# A nanobody against a flagellar brake protein

A tryptophan lies on a strand of a flagellar brake protein from Bacillaceae, offering its broad ring to a nanobody. This document draws on no binding measurements: every structure and every outcome is predicted.

Target sequence: MIRIQRREYVRVDTTLDVAVHPLENEFLPFSAVTADISAGGAAILIPNSTQLSQDQELVIWFSLPFQDENIDYIKVEAKILRLIPAENVRFYKVPLQFKNIDELTRQKLIRFCFQQQIQMRRKGLMAE

Starting nanobody: EVQLVESGGGLVQAGGSLRLSCVASGINARLGFAAWYRQPPGNERDWVATILGSLTSYADSVKGRFTVSRDNAKNTLYLQMNSLEPEDTATYYCWDGIKNIWGQGTLVTVSS

Co-folded model of the target and the binder:
């Protein structure tokens, strides 16, 4: 029996400003930042005063700046996987799984993450 | 400090139109990520429309009737509201999604 490995999306550590909206008016929108992102999800930093819960669904909006000065704009539904308290207890690190993402939006994320990975490799080589 | 000030609300007959404005003022006043919300009397705030760059999105109840736009030179967010219905009666608020600040609101009353 041949085992088929699942595809994994490249994940990059990058800080992007995001706006977080409720799916169905459960909370007022707020701003956050990413700790990392991939075509399958992101981790965002949320103040510890939040009333969000595991498995809660929400919408995030953000920009993907590219090196050629092009910007792609993303709106995506996501599910909270868990809330991880930071040691300073002012923030949660909140991994999100993207849901119902269309093919065009996923390709934008794949392209962005690939370019970020290349940029990180070039910086490493140039440091020599 | 940045302030958001909505204007353009008022009393309008059903079927009419209004254009709301939200002006961002103060040091580093710049609308990058913005949305309109509305609060009907006695209810919670409901999302109306969002704009980020060229990307816009609308609540189903306003699609085809409302248009969000932005004039970056004036730091102004607009909401063009056409074919107004009594159910559109609410206080309308603008929100800056980067700075996480709200305006004070402008009242729209749609009479039948």
């Amino acid at each position: 029996m041949i085992r088929i490995q699942r595809r994994e999306y490249v994940r990059v550590d990058t800080t992007l400003d995001v706006a977080v909206h409720p799916l169905e008016n459960e909370f007022l929108p707020f701003s956050a930042v990413t700790a990392d992102i991939s075509a399958g999800g992101a981790a965002i930093l949320i103040p510890n005063s939040t009333q969000l819960s595991q498995d809660q669904e929400l919408v995030i909006w953000f920009s993907l700046p590219f090196q050629d000065e092009n910007i792609d704009y993303i709106k995506v539904e996501a599910k909270i996987l868990r809330l991880i308290p930071a040691e300073n207890v002012r923030f949660y690190k909140v991994p999100l799984q993207f849901k119902n993402i269309d093919e065009l939006t996923r390709q934008k994320l794949i392209r962005f993450c690939f370019q970020q990975q290349i940029q990180m490799r070039r910086k490493g080589l140039m440091a020599e | 400090e940045v302030q958001l000030v909505e204007s353009g609300g008022g009393l309008v007959q059903a079927g009419g139109s209004l254009r709301l404005s939200c002006v961002a003022s103060g040091i580093n006043a710049r609308l990058g990520f913005a949305a309109w919300y509305r609060q009907p009397p006695g209810n919670e705030r409901d999302w109306v429309a969002t704009i980020l760059g060229s990307l816009t999105s609308y609540a189903d109840s306003v699609k085809g009737r409302f248009t969000v736009s932005r004039d970056n030179a004036k730091n102004t967010l607009y909401l063009q509201m056409n074919s107004l219905e009594p159910e559109d009666t609410a206080t309308y608020y603008c929100w800056d999604g980067i700075k996480n600040i709200w305006g004070q609101g402008t009242l729209v009353t749609v009479s039948s």

That tryptophan is target W61, numbering sequentially along each chain with no antibody scheme. Binder F33 in CDR1 and T50, L52, L55 and S57 in CDR2 gather around it. Nearby, the binder's CDR3 and framework cover a patch that includes target H21, P29 and S31. Each round makes one change to the parent, the best binder design so far.

## CDR2 and the target's K75

Round 1 tests S57Q, and the result is a large loss in predicted binding. The serine rests against target W61 and hydrogen bonds to K75, while the variant has no reliable modelled pose. Glutamine can also hydrogen bond, but may be too long here.

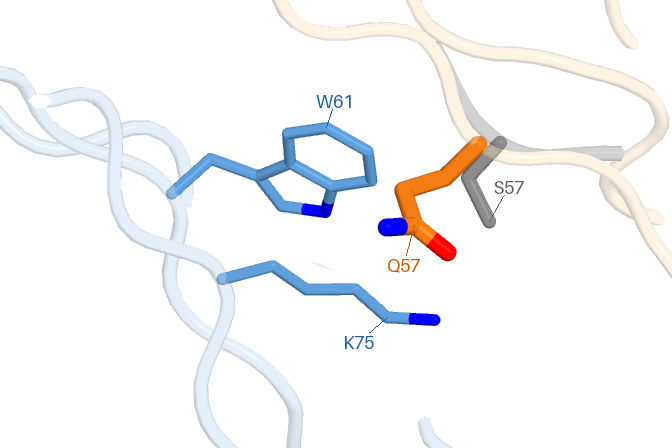
S57Q beside target W61 and K75, with the old side chain gray, the new one orange and target residues blue. In every panel, a dashed line is a polar contact in that particular model; only those that persist from model to model count as bonds in the text.

Round 2 tries L55M, and modelled binding drops sharply. The leucine lies against target W61, Y73, I74 and K75. With methionine, the binder cannot be placed with confidence, suggesting that hydrophobicity alone is not enough.

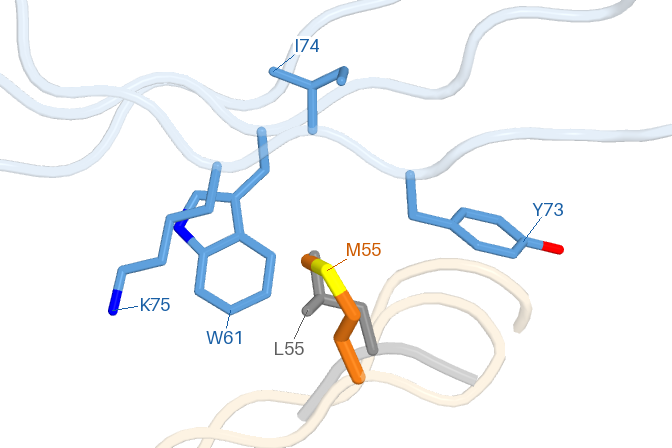
L55M with target W61, Y73, I74 and K75.

Under L55K, predicted binding is badly impaired. No dependable complex emerges, plausibly because lysine trades leucine's compact packing for a positive charge near target K75.

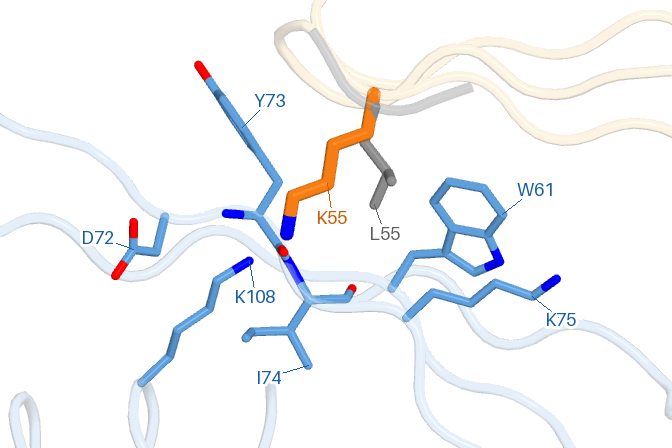
L55K laid onto the parent's pose, near target W61, Y73, I74 and K75.

## The aromatic surfaces around H21 and W61

The W95L variant is expected to bind far less tightly than the parent. Binder W95 spans target A19, H21, P29 and F30. Leucine probably cannot cover that much surface, though the variant's pose is too uncertain to tell.

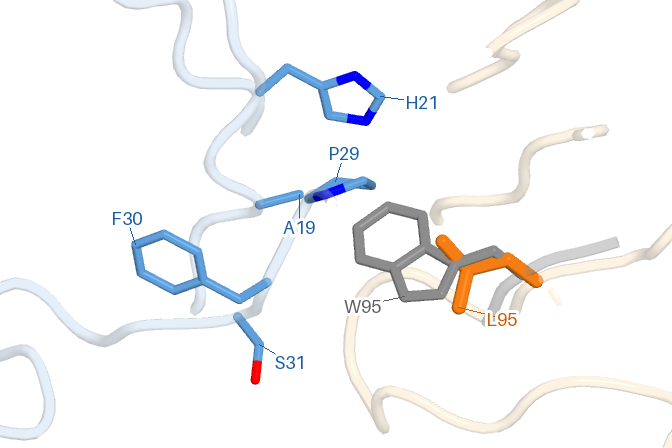
W95L with target A19, H21, P29 and F30.

L52Q disfavors binding in the model. The leucine nestles among target W61, F62 and Y73. The variant's placement is unresolved, but a polar amide seems a poor match for three aromatic residues.

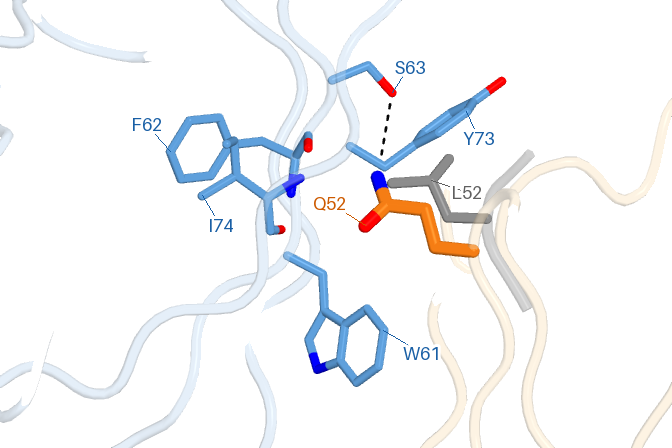
L52Q with target W61, F62 and Y73.

Round 6 examines T50Y and finds a large predicted loss. The small threonine sits against target W61, where a tyrosine ring may not fit. The model offers no trustworthy pose to confirm this.

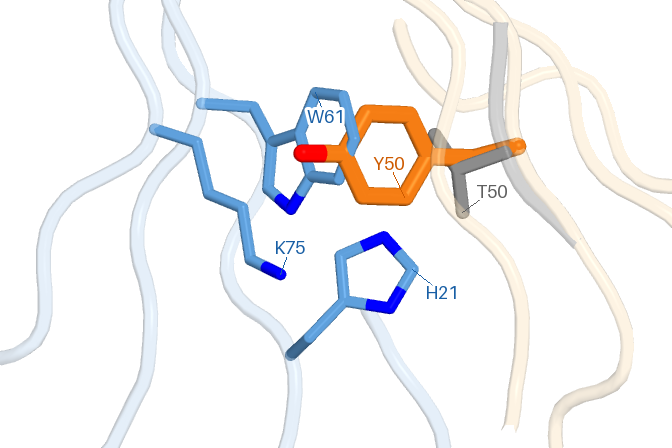
T50Y laid onto the parent's pose, with target H21, W61 and K75.

## CDR2 along K75 and Y73

With S57D, modelled binding rises sharply. Aspartate keeps the contact with target W61 and turns serine's hydrogen bond to K75 into a salt bridge. Set against the glutamine result, this suggests that a short reach and a negative charge suit the spot. S57D is carried forward in the new parent.

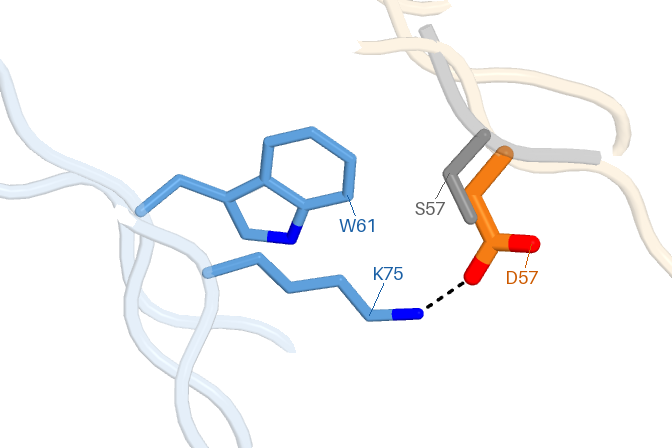
S57D with target W61 and K75.

Predicted binding under L52V is impaired. Valine still meets target W61 and Y73 but no longer reaches F62. Binder F33 picks up target V18 and F62 while losing H21, which it touches in this parent. That exchange apparently does not make up for the shorter side chain.

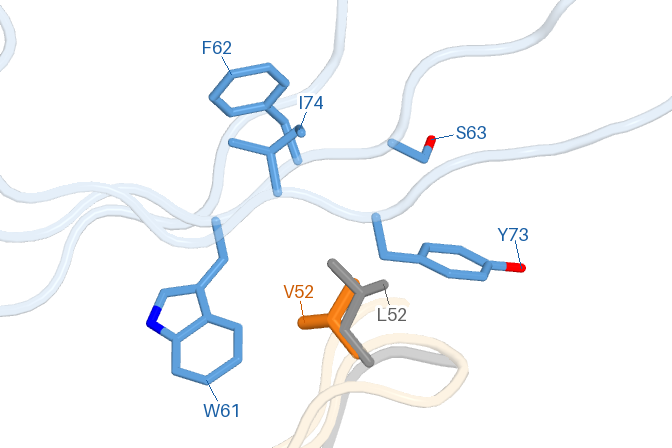
L52V with target W61, F62 and Y73.

The S54G variant is predicted to bind much more weakly than the parent. Serine and glycine both merely graze target Y73, so the contacts do not explain the loss. Glycine may make the loop too flexible.

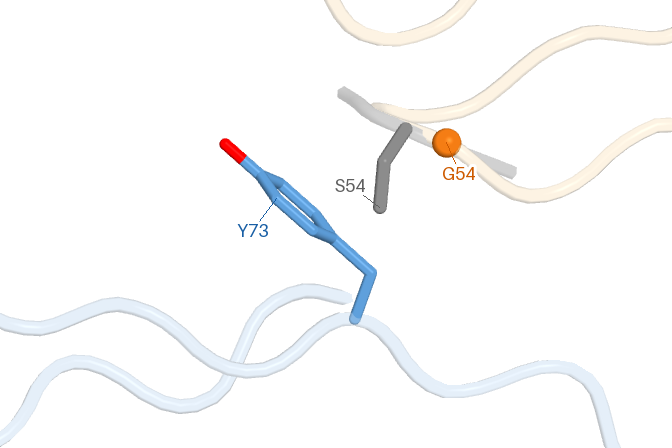
S54G beside target Y73.

L52F works against binding in the model. Phenylalanine retains target W61, F62 and Y73 and adds S63, so touching more does not guarantee a better design. With polar, smaller and larger replacements all behind, leucine's particular shape seems to matter.

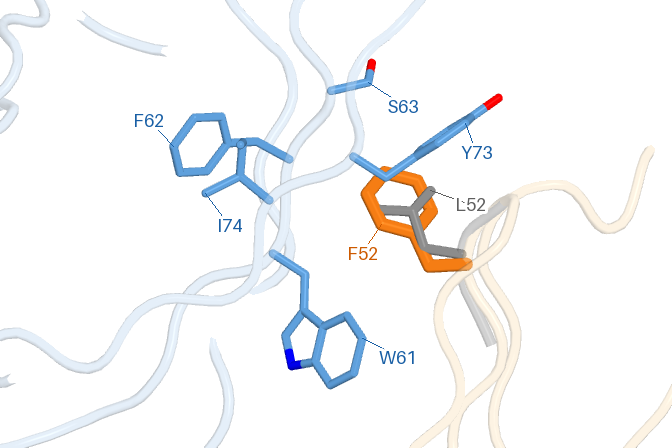
L52F with target W61, F62, S63 and Y73.

## CDR1 and CDR3 around A19 and S31

Round 11 tests N100F, and the computed result is a large loss. The asparagine only brushes target P29, F30 and S31, and the variant finds no convincing pose. A bulky ring may crowd this edge, although such light contacts offer little evidence.

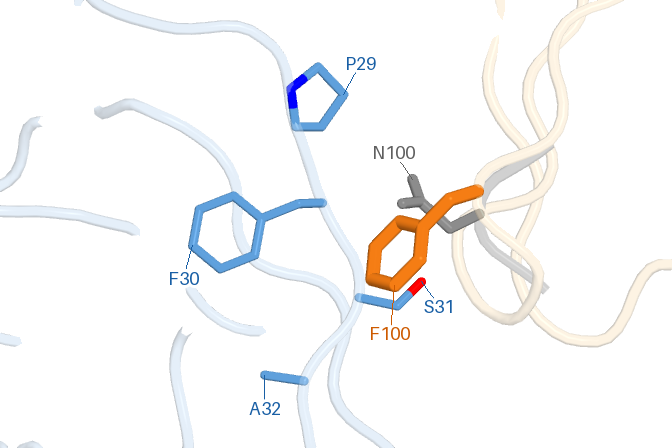
N100F laid onto the parent's pose, with target P29, F30 and S31.

Round 12 tries F33I, and predicted binding climbs steeply. Isoleucine keeps phenylalanine's contacts with target A19 and W61 but gives up H21. Meanwhile, binder T50 gains a hydrogen bond to target H21, and binder N100 gains a backbone hydrogen bond to target S31. Removing the ring may let these polar partners settle together. F33I joins S57D in the parent.

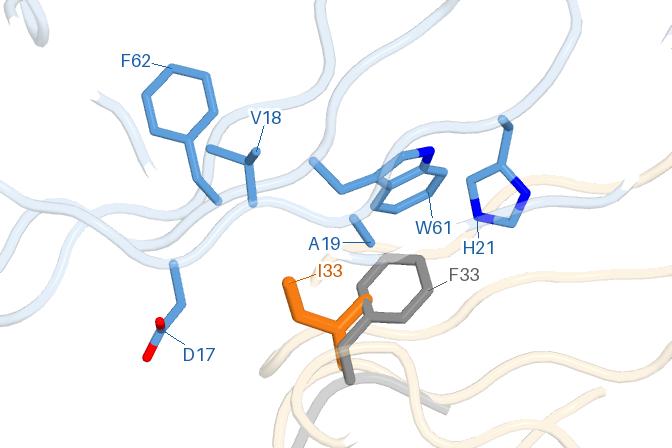
F33I with target A19, H21 and W61.

Under W95L, now made in this parent, predicted binding is again severely impaired. Of tryptophan's partners on the target, leucine keeps only P29, losing A19, H21 and F30. Binder Y37 also lets go of target H21, and binder R45 of target L28, although binder I98 gains target V18. The large ring appears to help seat the neighboring framework.

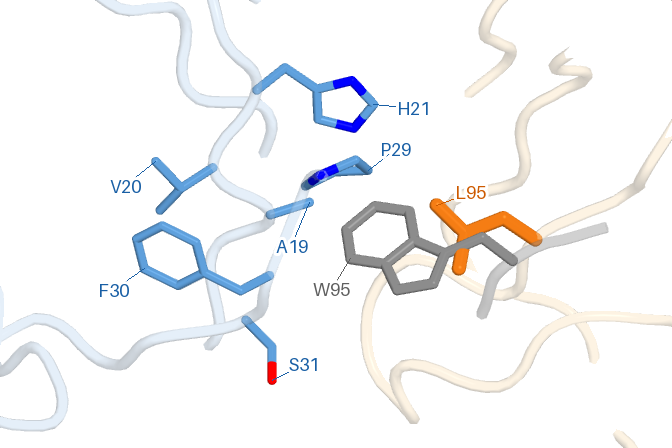
W95L with target A19, V20, H21, P29, F30 and S31.

## The CDR2 turn

The S54D variant is expected to bind about as well as the parent. Aspartate skims target Y73 as serine does, while binder L55 loses contact with target W61. Given the glycine result, having a side chain here may matter more than its charge. The parent keeps S54.

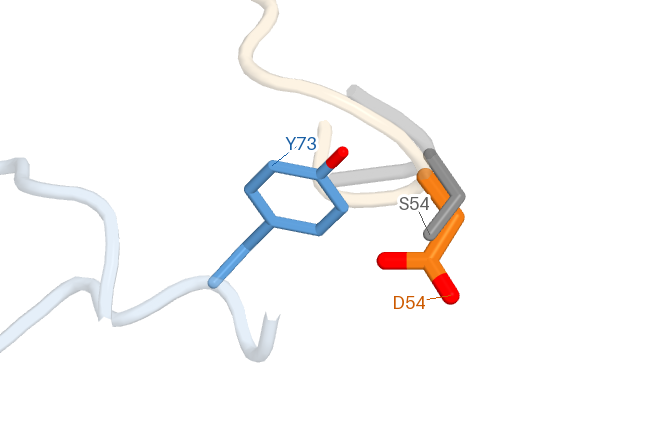
S54D beside target Y73.

T56D has an essentially neutral influence on modelled binding and is not kept. Both residues make only glancing contact with target W61. Unlike binder D57, this aspartate gains no salt bridge, which may be why its charge brings no benefit.

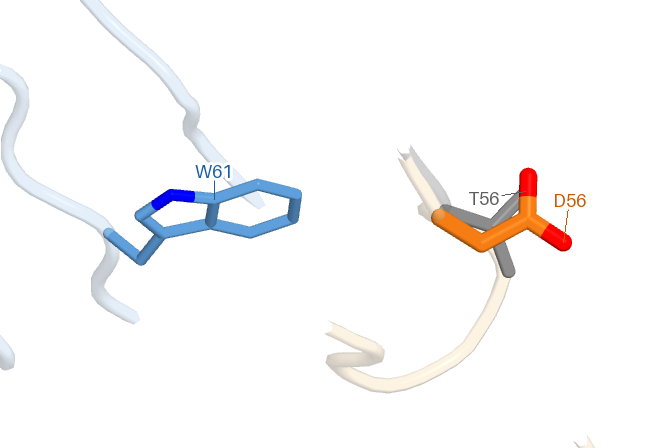
T56D beside target W61.

Round 16 examines L55Q, and the prediction is a large loss. Glutamine holds on to target W61 but loses Y73, I74 and K75, and binder N100 no longer packs against target S31. Methionine, lysine and glutamine are all unbranched near the backbone and longer than leucine, so its compact, forked, nonpolar tip is probably what fits.

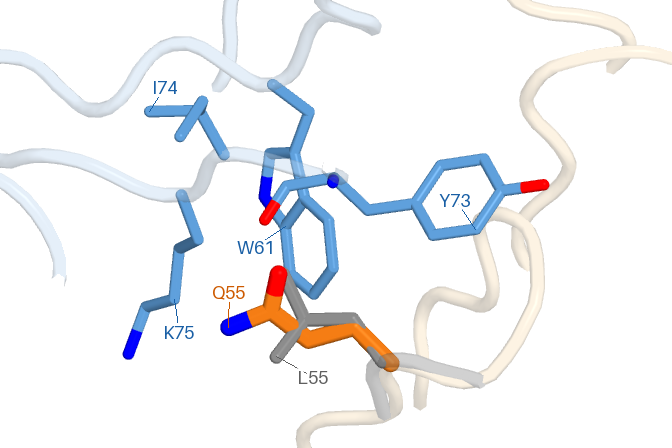
L55Q with target W61, Y73, I74 and K75.

With G53P, modelled binding falls steeply. Proline presses against target Y73, which glycine hardly reaches, but binder L52 loses target F62. The rigid ring may reshape the turn at its neighbor's expense.

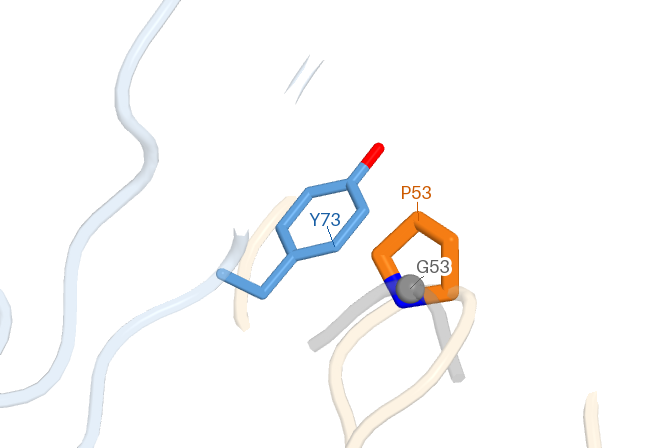
G53P beside target Y73.

## The CDR3 backbone

Predicted binding under G97P is greatly impaired. Glycine makes a backbone hydrogen bond to target S31, whereas the variant has no well-defined pose. Proline lacks an amide hydrogen and restricts the backbone, and either could disrupt that pairing.

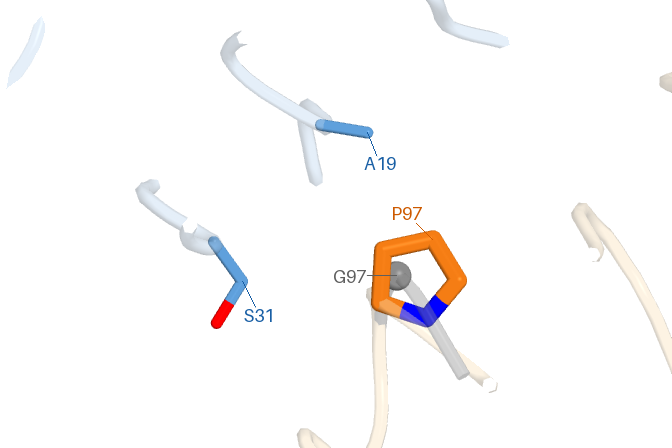
G97P with target A19 and S31.

## The interface as a whole

The best design is F33I+S57D, predicted to bind far better than the starting nanobody.

Final sequence: EVQLVESGGGLVQAGGSLRLSCVASGINARLGIAAWYRQPPGNERDWVATILGSLTDYADSVKGRFTVSRDNAKNTLYLQMNSLEPEDTATYYCWDGIKNIWGQGTLVTVSS

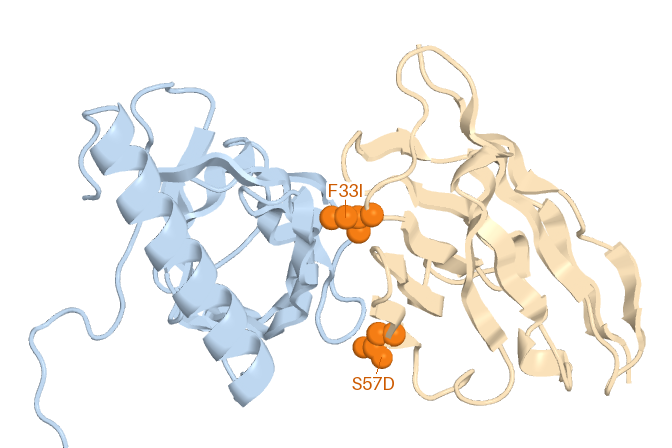
The final complex, with the target pale blue, the binder pale orange and the F33I+S57D side chains as orange spheres.

The predictions favor closely fitted hydrophobic side chains around target W61: isoleucine at binder position 33 and leucines at 52 and 55. Beside them, they favor a small T50 that can hydrogen bond to target H21, and a short acid at 57 to pair with target K75. Acids at binder positions 54 and 56 are tolerated but bring no gain.

On the adjoining patch, the models favor the broad ring of binder W95 across target A19, H21, P29 and F30. Binder G97, I98 and N100 make backbone hydrogen bonds to target S31. The framework's Y37, R45, W47 and W102 add contacts, though no round tests them.

In the binder, the predictions argue against shrinking W95, putting large rings at 50 or 100, and placing glutamine at 57. They also disfavor every replacement tried for the leucines at 52 and 55, along with changes that alter backbone freedom: proline at 53 or 97, and glycine at 54.